A methionine on a loop marks the binding site of our target, a DUF5071 domain-containing protein from Planctomycetia. The site also offers aromatic rings, a proline and an acidic stretch, and the binder is a 90-residue minibinder.

Target sequence: MTIDDDLIIRSKFDCEKVDRLIQRGYPAVAAHIPNMFQWLQDMNWPVAKKLAPFLLSIGEPICPEIRRVFDGDDPIWKYWVIVVLLTQLPPELVQPFRPDLERLATSPTPAEQAELLDEAAADLLDQLDSAPN

Starting binder: SEEEKKRRKAMKEDVDWFLEINAQKAEEMLKRVSKEKVKKKYWDKMKENFKERYGLSDEESEEIIKEILEEAKEEFKDNPRIQKFIEILQ

All structures and effects on binding described here are computed, not measured, and reflect how a prediction judges the interface.

On binder helix 1, W17 hydrogen-bonds to the backbone of that methionine, M43, while I21 rests against target M43 and W80, and N22 hydrogen-bonds to target N44. Further along, binder R32 forms salt bridges with target D118 and E119. Helix 2 faces target K12, F13, D42 and P46. Each mutant is built on the best design so far, which we call the template.

We begin with N49H on helix 2, where the asparagine only grazes target N44. In the prediction, N49H appears to boost binding. The histidine settles against target P46, probably because its flat ring offers the proline a broader surface than a small amide does. This mutant becomes the template.

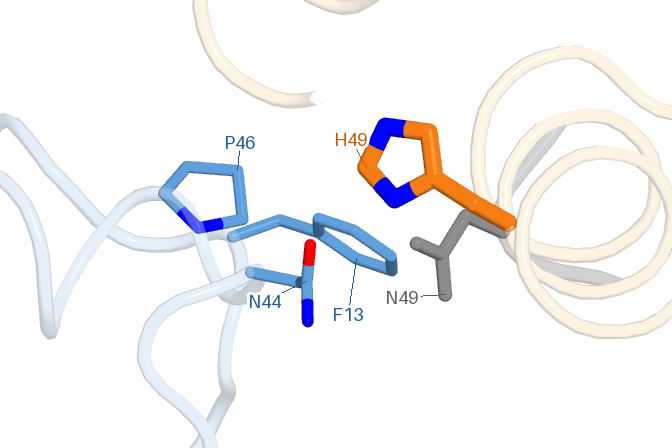
N49H with target F13, N44 and P46, showing the old side chain in gray, the new one in orange and target residues in blue. Each close-up shows one of several predicted models, with close polar atoms joined by dashes; the text goes by what most predictions agree on, which may be fewer bonds.

The next mutant combines K25Q and R53A. On helix 1, K25 lies against target Y79, E115 and L116 and forms a salt bridge with E115; on helix 2, R53 lies across target F13 and P46. In this binder, the pair reduces predicted binding. Q25 retains only Y79, and A53 only F13. Lost packing is a plausible cause, but we cannot divide the cost between the substitutions.

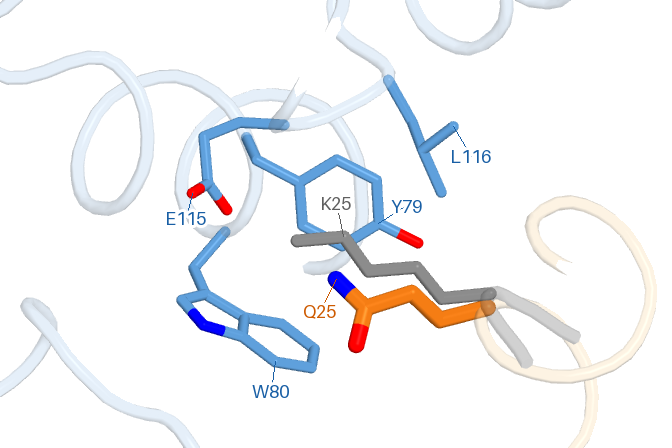
K25Q beside target Y79, W80, E115 and L116.

R53Y changes only the arginine spanning target F13 and P46. Given this substitution, the binder is expected to bind far worse. The tyrosine meets F13 but not P46, suggesting that a rigid ring cannot follow the path of arginine's long, flexible chain.

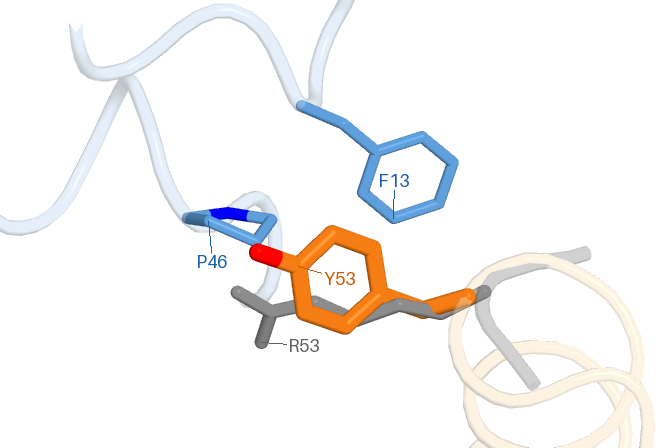
R53Y with target F13 and P46.

F18R replaces a helix 1 phenylalanine that, in the template, just brushes target N44. By the calculation, it appears to compromise binding severely. No reliable bound arrangement emerges, so there are no new contacts to interpret. One possibility is that a charge is poorly accommodated in the place of a nonpolar ring.

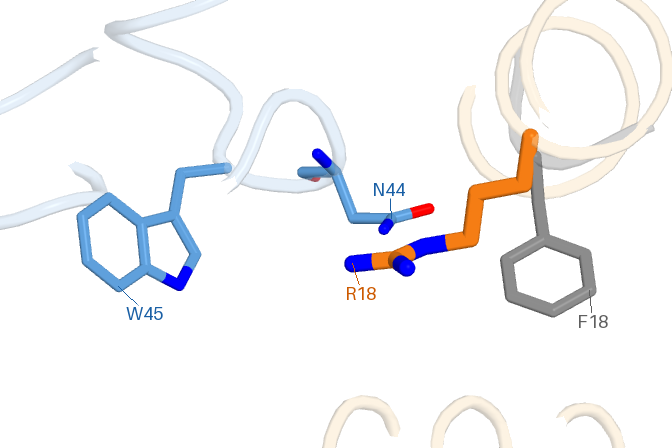
F18R near target N44 and W45, with the mutant laid onto the template's pose.

K25F puts an aromatic ring in place of the lysine touching target Y79, E115 and L116. In this binder, it greatly reduces predicted binding. The ring keeps those neighbors and adds target W80, but cannot form the salt bridge. Elsewhere, binder Q24 gains a hydrogen bond to target Y79, binder E28 shifts from target E119 to L116, binder M29 leaves L116, and binder R32 loses its hydrogen bond to the target Q113 backbone. The hydrophobic bulk seems to disturb how the helix sits.

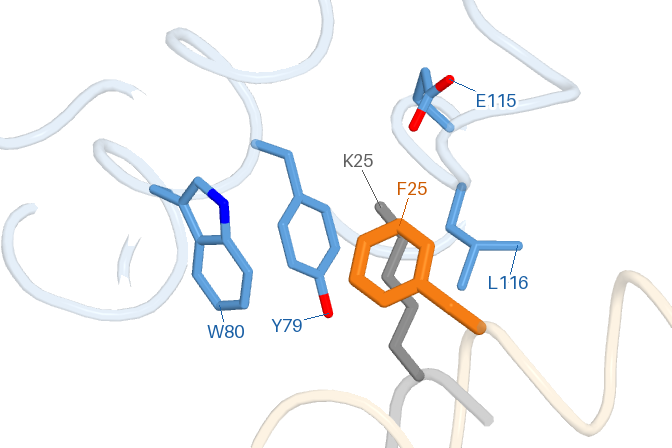
K25F among target Y79, W80, E115 and L116.

Now consider K31H on helix 1, where the lysine forms a salt bridge with target E119. With this substitution, the binder is expected to bind about as well as before. H31 makes no lasting contact with the target. The bridge looks dispensable, perhaps because binder R32 also pairs with E119. A tie leaves the template unchanged.

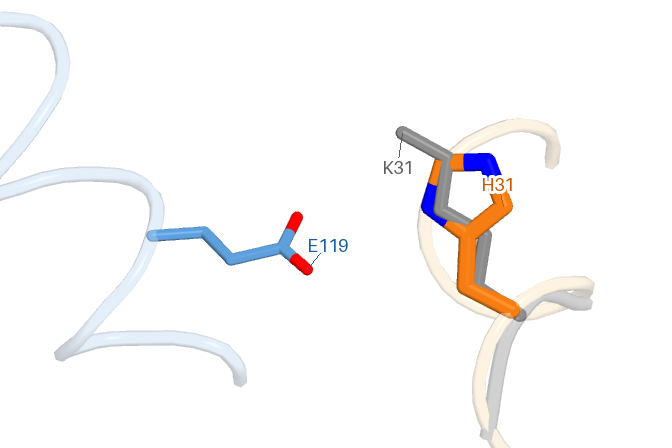
K31H with target E119.

E52L replaces the helix 2 glutamate that pairs with target K12 and leans on target F13. As modelled, it appears to compromise binding. Leucine only skims K12 and F13, so the charge pair probably helps hold this side chain against the target.

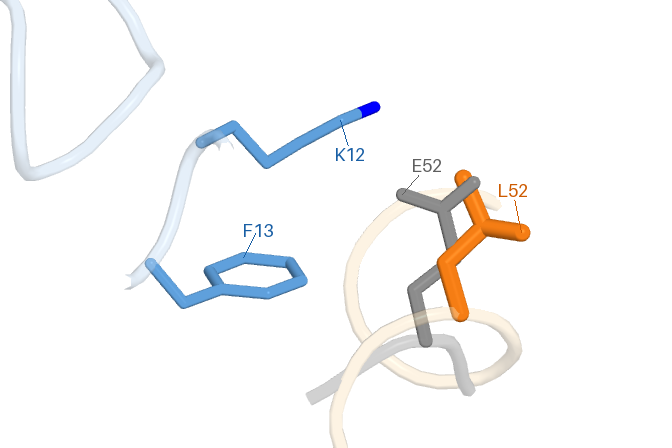
E52L beside target K12 and F13.

K25I places a branched side chain where lysine meets target Y79, E115 and L116. In this binder, it sharply reduces predicted binding. Isoleucine contacts target Y79 and W80 but gives up E115 and L116, while binder E28 and M29 lose their packing against target E119 and L116, respectively. As with phenylalanine, a hydrophobic residue here seems to unsettle its neighbors.

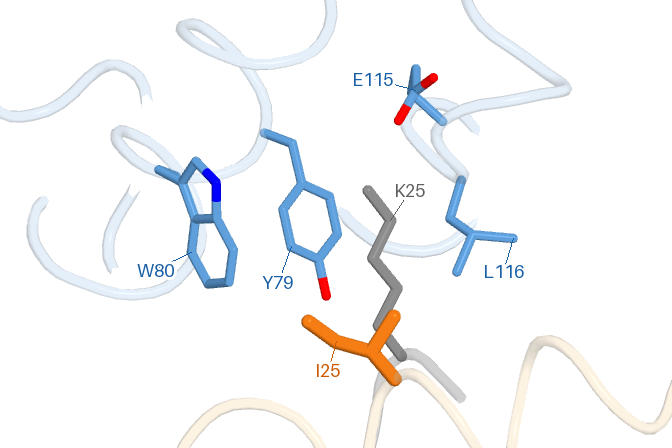
K25I with target Y79, W80, E115 and L116.

F18M and E28D come together on helix 1. F18 lightly touches target N44, and E28 presses against target E119, a like charge. Given both, the binder is expected to bind better. M18 packs against N44, while D28 stays near E119 without pressing on it. Flexible methionine may fit the loop better, and the shorter acid may ease repulsion, but neither is tested alone. Both join H49 in the template.

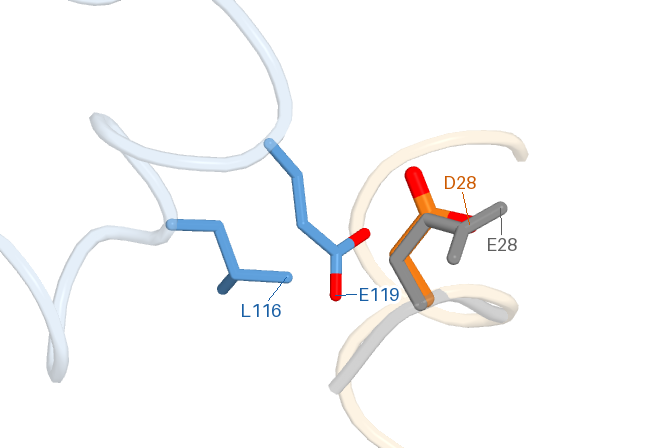
E28D near target L116 and E119.

D14N removes the charge from a helix 1 aspartate in marginal contact with target P46. In the prediction, it appears to compromise binding. N14 still grazes P46, but binder I21 loses target M43 and binder R53 loses P46. The effect is probably indirect, with the aspartate helping to position other binder side chains.

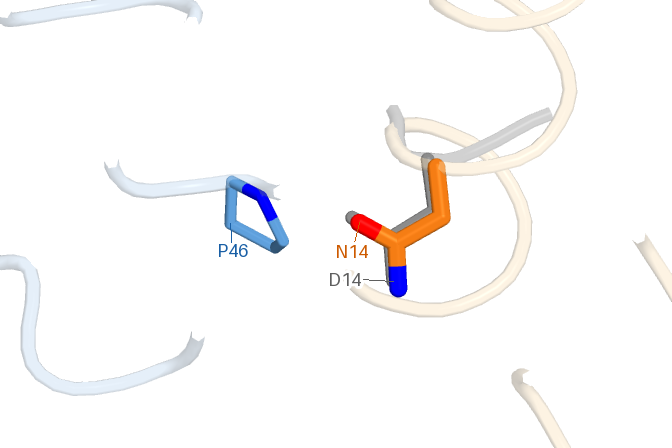
D14N with target P46.

Another mutant pairs K25I with E52D. K25 contacts target Y79, E115 and L116, and E52 contacts target K12 and F13. In this binder, the combination greatly reduces predicted binding. The mutant cannot be placed on the target with confidence. K25I was very costly in the earlier template and may be enough to explain this, leaving the effect of E52D unknown.

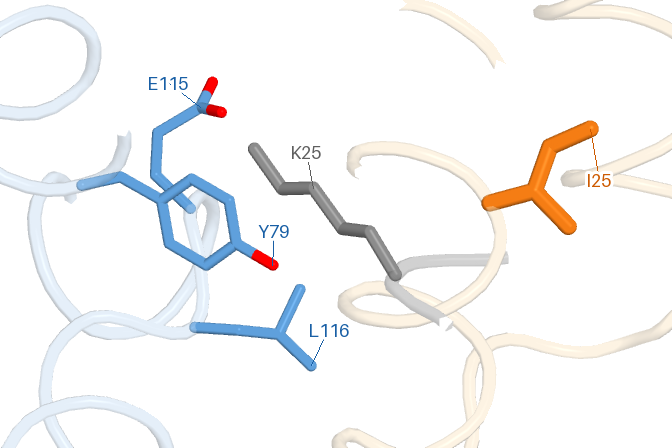
K25I near target Y79, E115 and L116, with the mutant laid onto the template's pose.

M29L exchanges the helix 1 methionine resting on target L116. If the binder carries it, predicted binding stays about the same. Leucine rests on L116 too, so either nonpolar chain seems adequate. The template keeps M29.

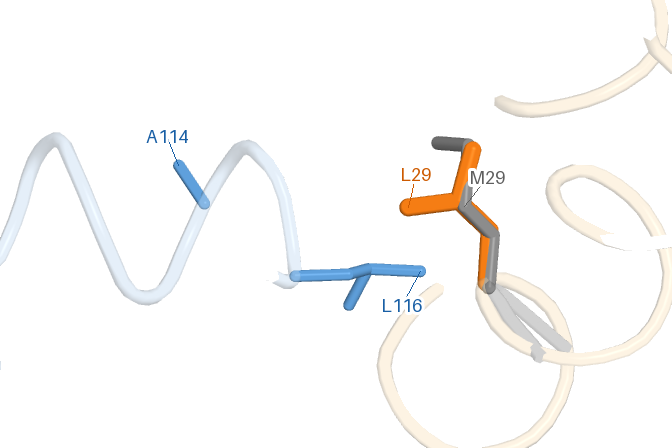
M29L beside target A114 and L116.

Take K25R together with E52L, altering the lysine bridged to target E115 and the glutamate bridged to target K12. By the calculation, the pair appears roughly neutral. R25 keeps the salt bridge, hydrogen-bonds to the E115 backbone and lies against target Y79, W80 and L116, while L52 touches only target F13. Binder D28 replaces M29 against L116. Since E52L alone hurt the earlier template, arginine may be compensating. Neither substitution is carried forward.

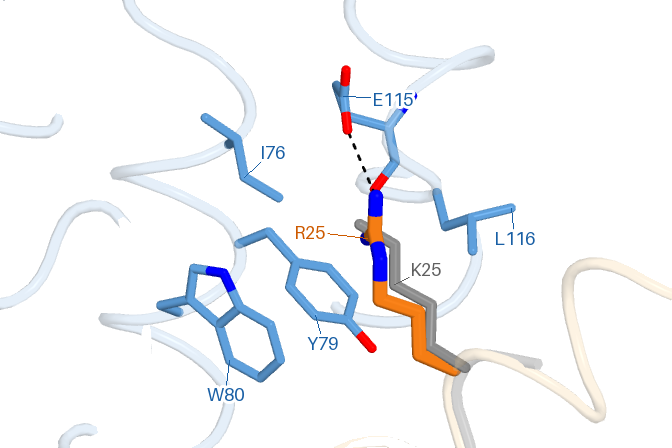
K25R among target I76, Y79, W80, E115 and L116.

K25E reverses the charge of the lysine that pairs with target E115 and touches Y79 and L116. In this binder, it hardly alters predicted binding. E25 packs only against Y79 and sits near the like charge of E115, so the contacts do not explain the tolerance. Set beside phenylalanine and isoleucine, it suggests that a flexible, polar chain matters more here than the sign of the charge. The template retains K25.

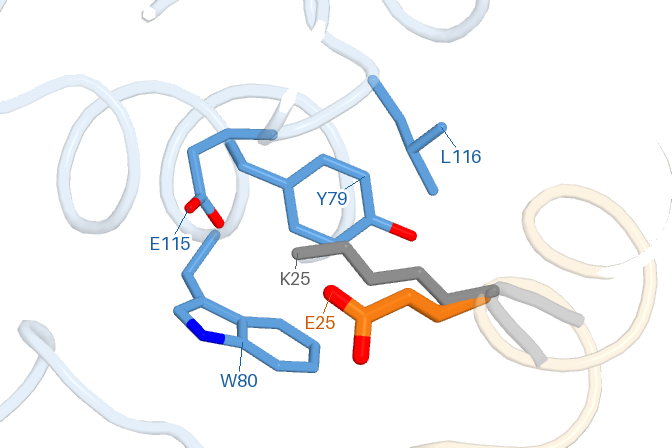
K25E with target Y79, W80, E115 and L116.

D14G removes the side chain that grazes target P46. Given this substitution, the binder is expected to bind worse. Glycine has no stable target contact, binder M18 leaves target N44, and binder R53 again leaves P46. Glycine can loosen a helix, but the loss shared with D14N suggests that the acid helps orient R53.

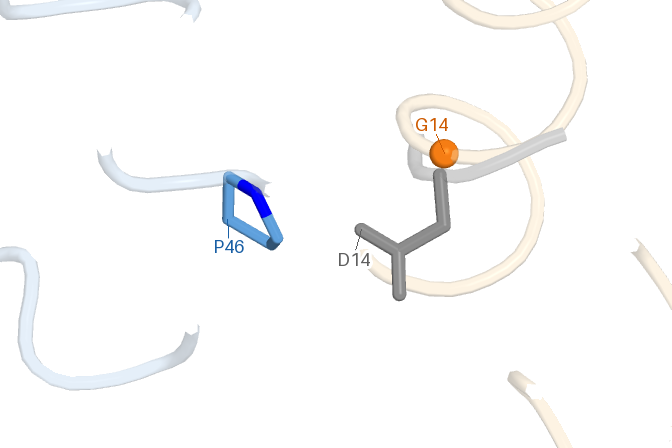
D14G near target P46.

R53F puts phenylalanine where arginine lies across target F13 and P46. As modelled, it appears to compromise binding. Like alanine and tyrosine, it keeps F13 and loses P46, which supports the idea that this position needs the reach to cover both.

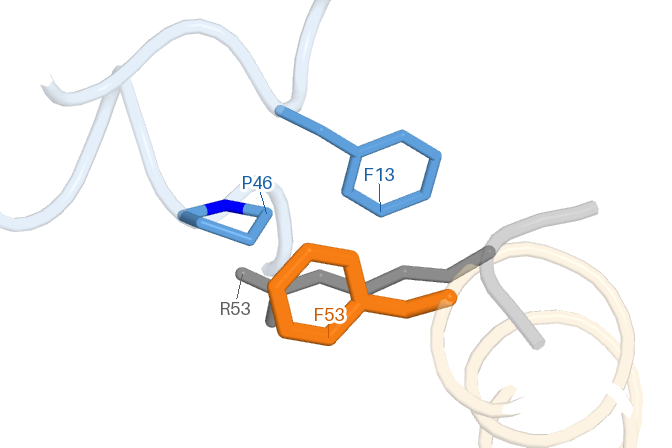
R53F beside target F13 and P46.

The best design overall carries N49H, F18M and E28D. Its interface is modelled with confidence, and it is predicted to bind far better than the starting binder.

Final binder: SEEEKKRRKAMKEDVDWMLEINAQKAEDMLKRVSKEKVKKKYWDKMKEHFKERYGLSDEESEEIIKEILEEAKEEFKDNPRIQKFIEILQ

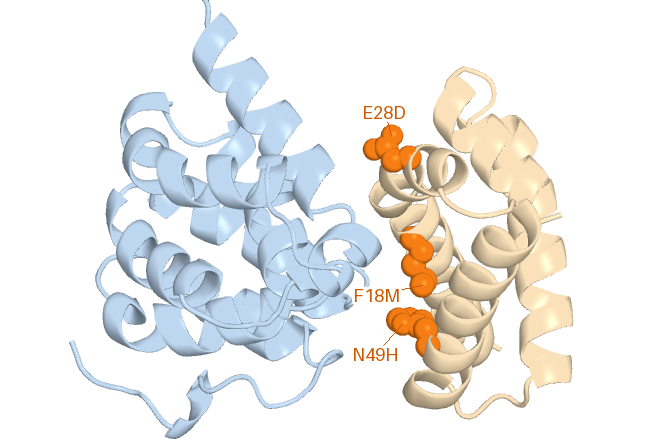
The final complex, with the target in pale blue, the binder in pale orange and side chains that differ from the start as orange spheres.

What does this target want? The predictions favor a binder that engages the target's M43 and N44 through W17, I21 and N22, and its acidic residues through R32 and K45, although these binder positions are never varied. On helix 2, they favor a histidine ring at 49 against target P46, glutamate at 52 opposite target K12, and a long, flexible arginine at 53 spanning target F13 and P46. On helix 1, they favor aspartate at 14, methionine at 18 together with aspartate at 28, and a flexible, polar residue at 25. Position 29 accepts methionine or leucine, and position 31 can spare its salt bridge.

The predictions argue against hydrophobic residues at binder position 25, aromatic rings at 53, arginine at 18, leucine on its own at 52, and removing the acid at 14, however slight its direct contact with the target.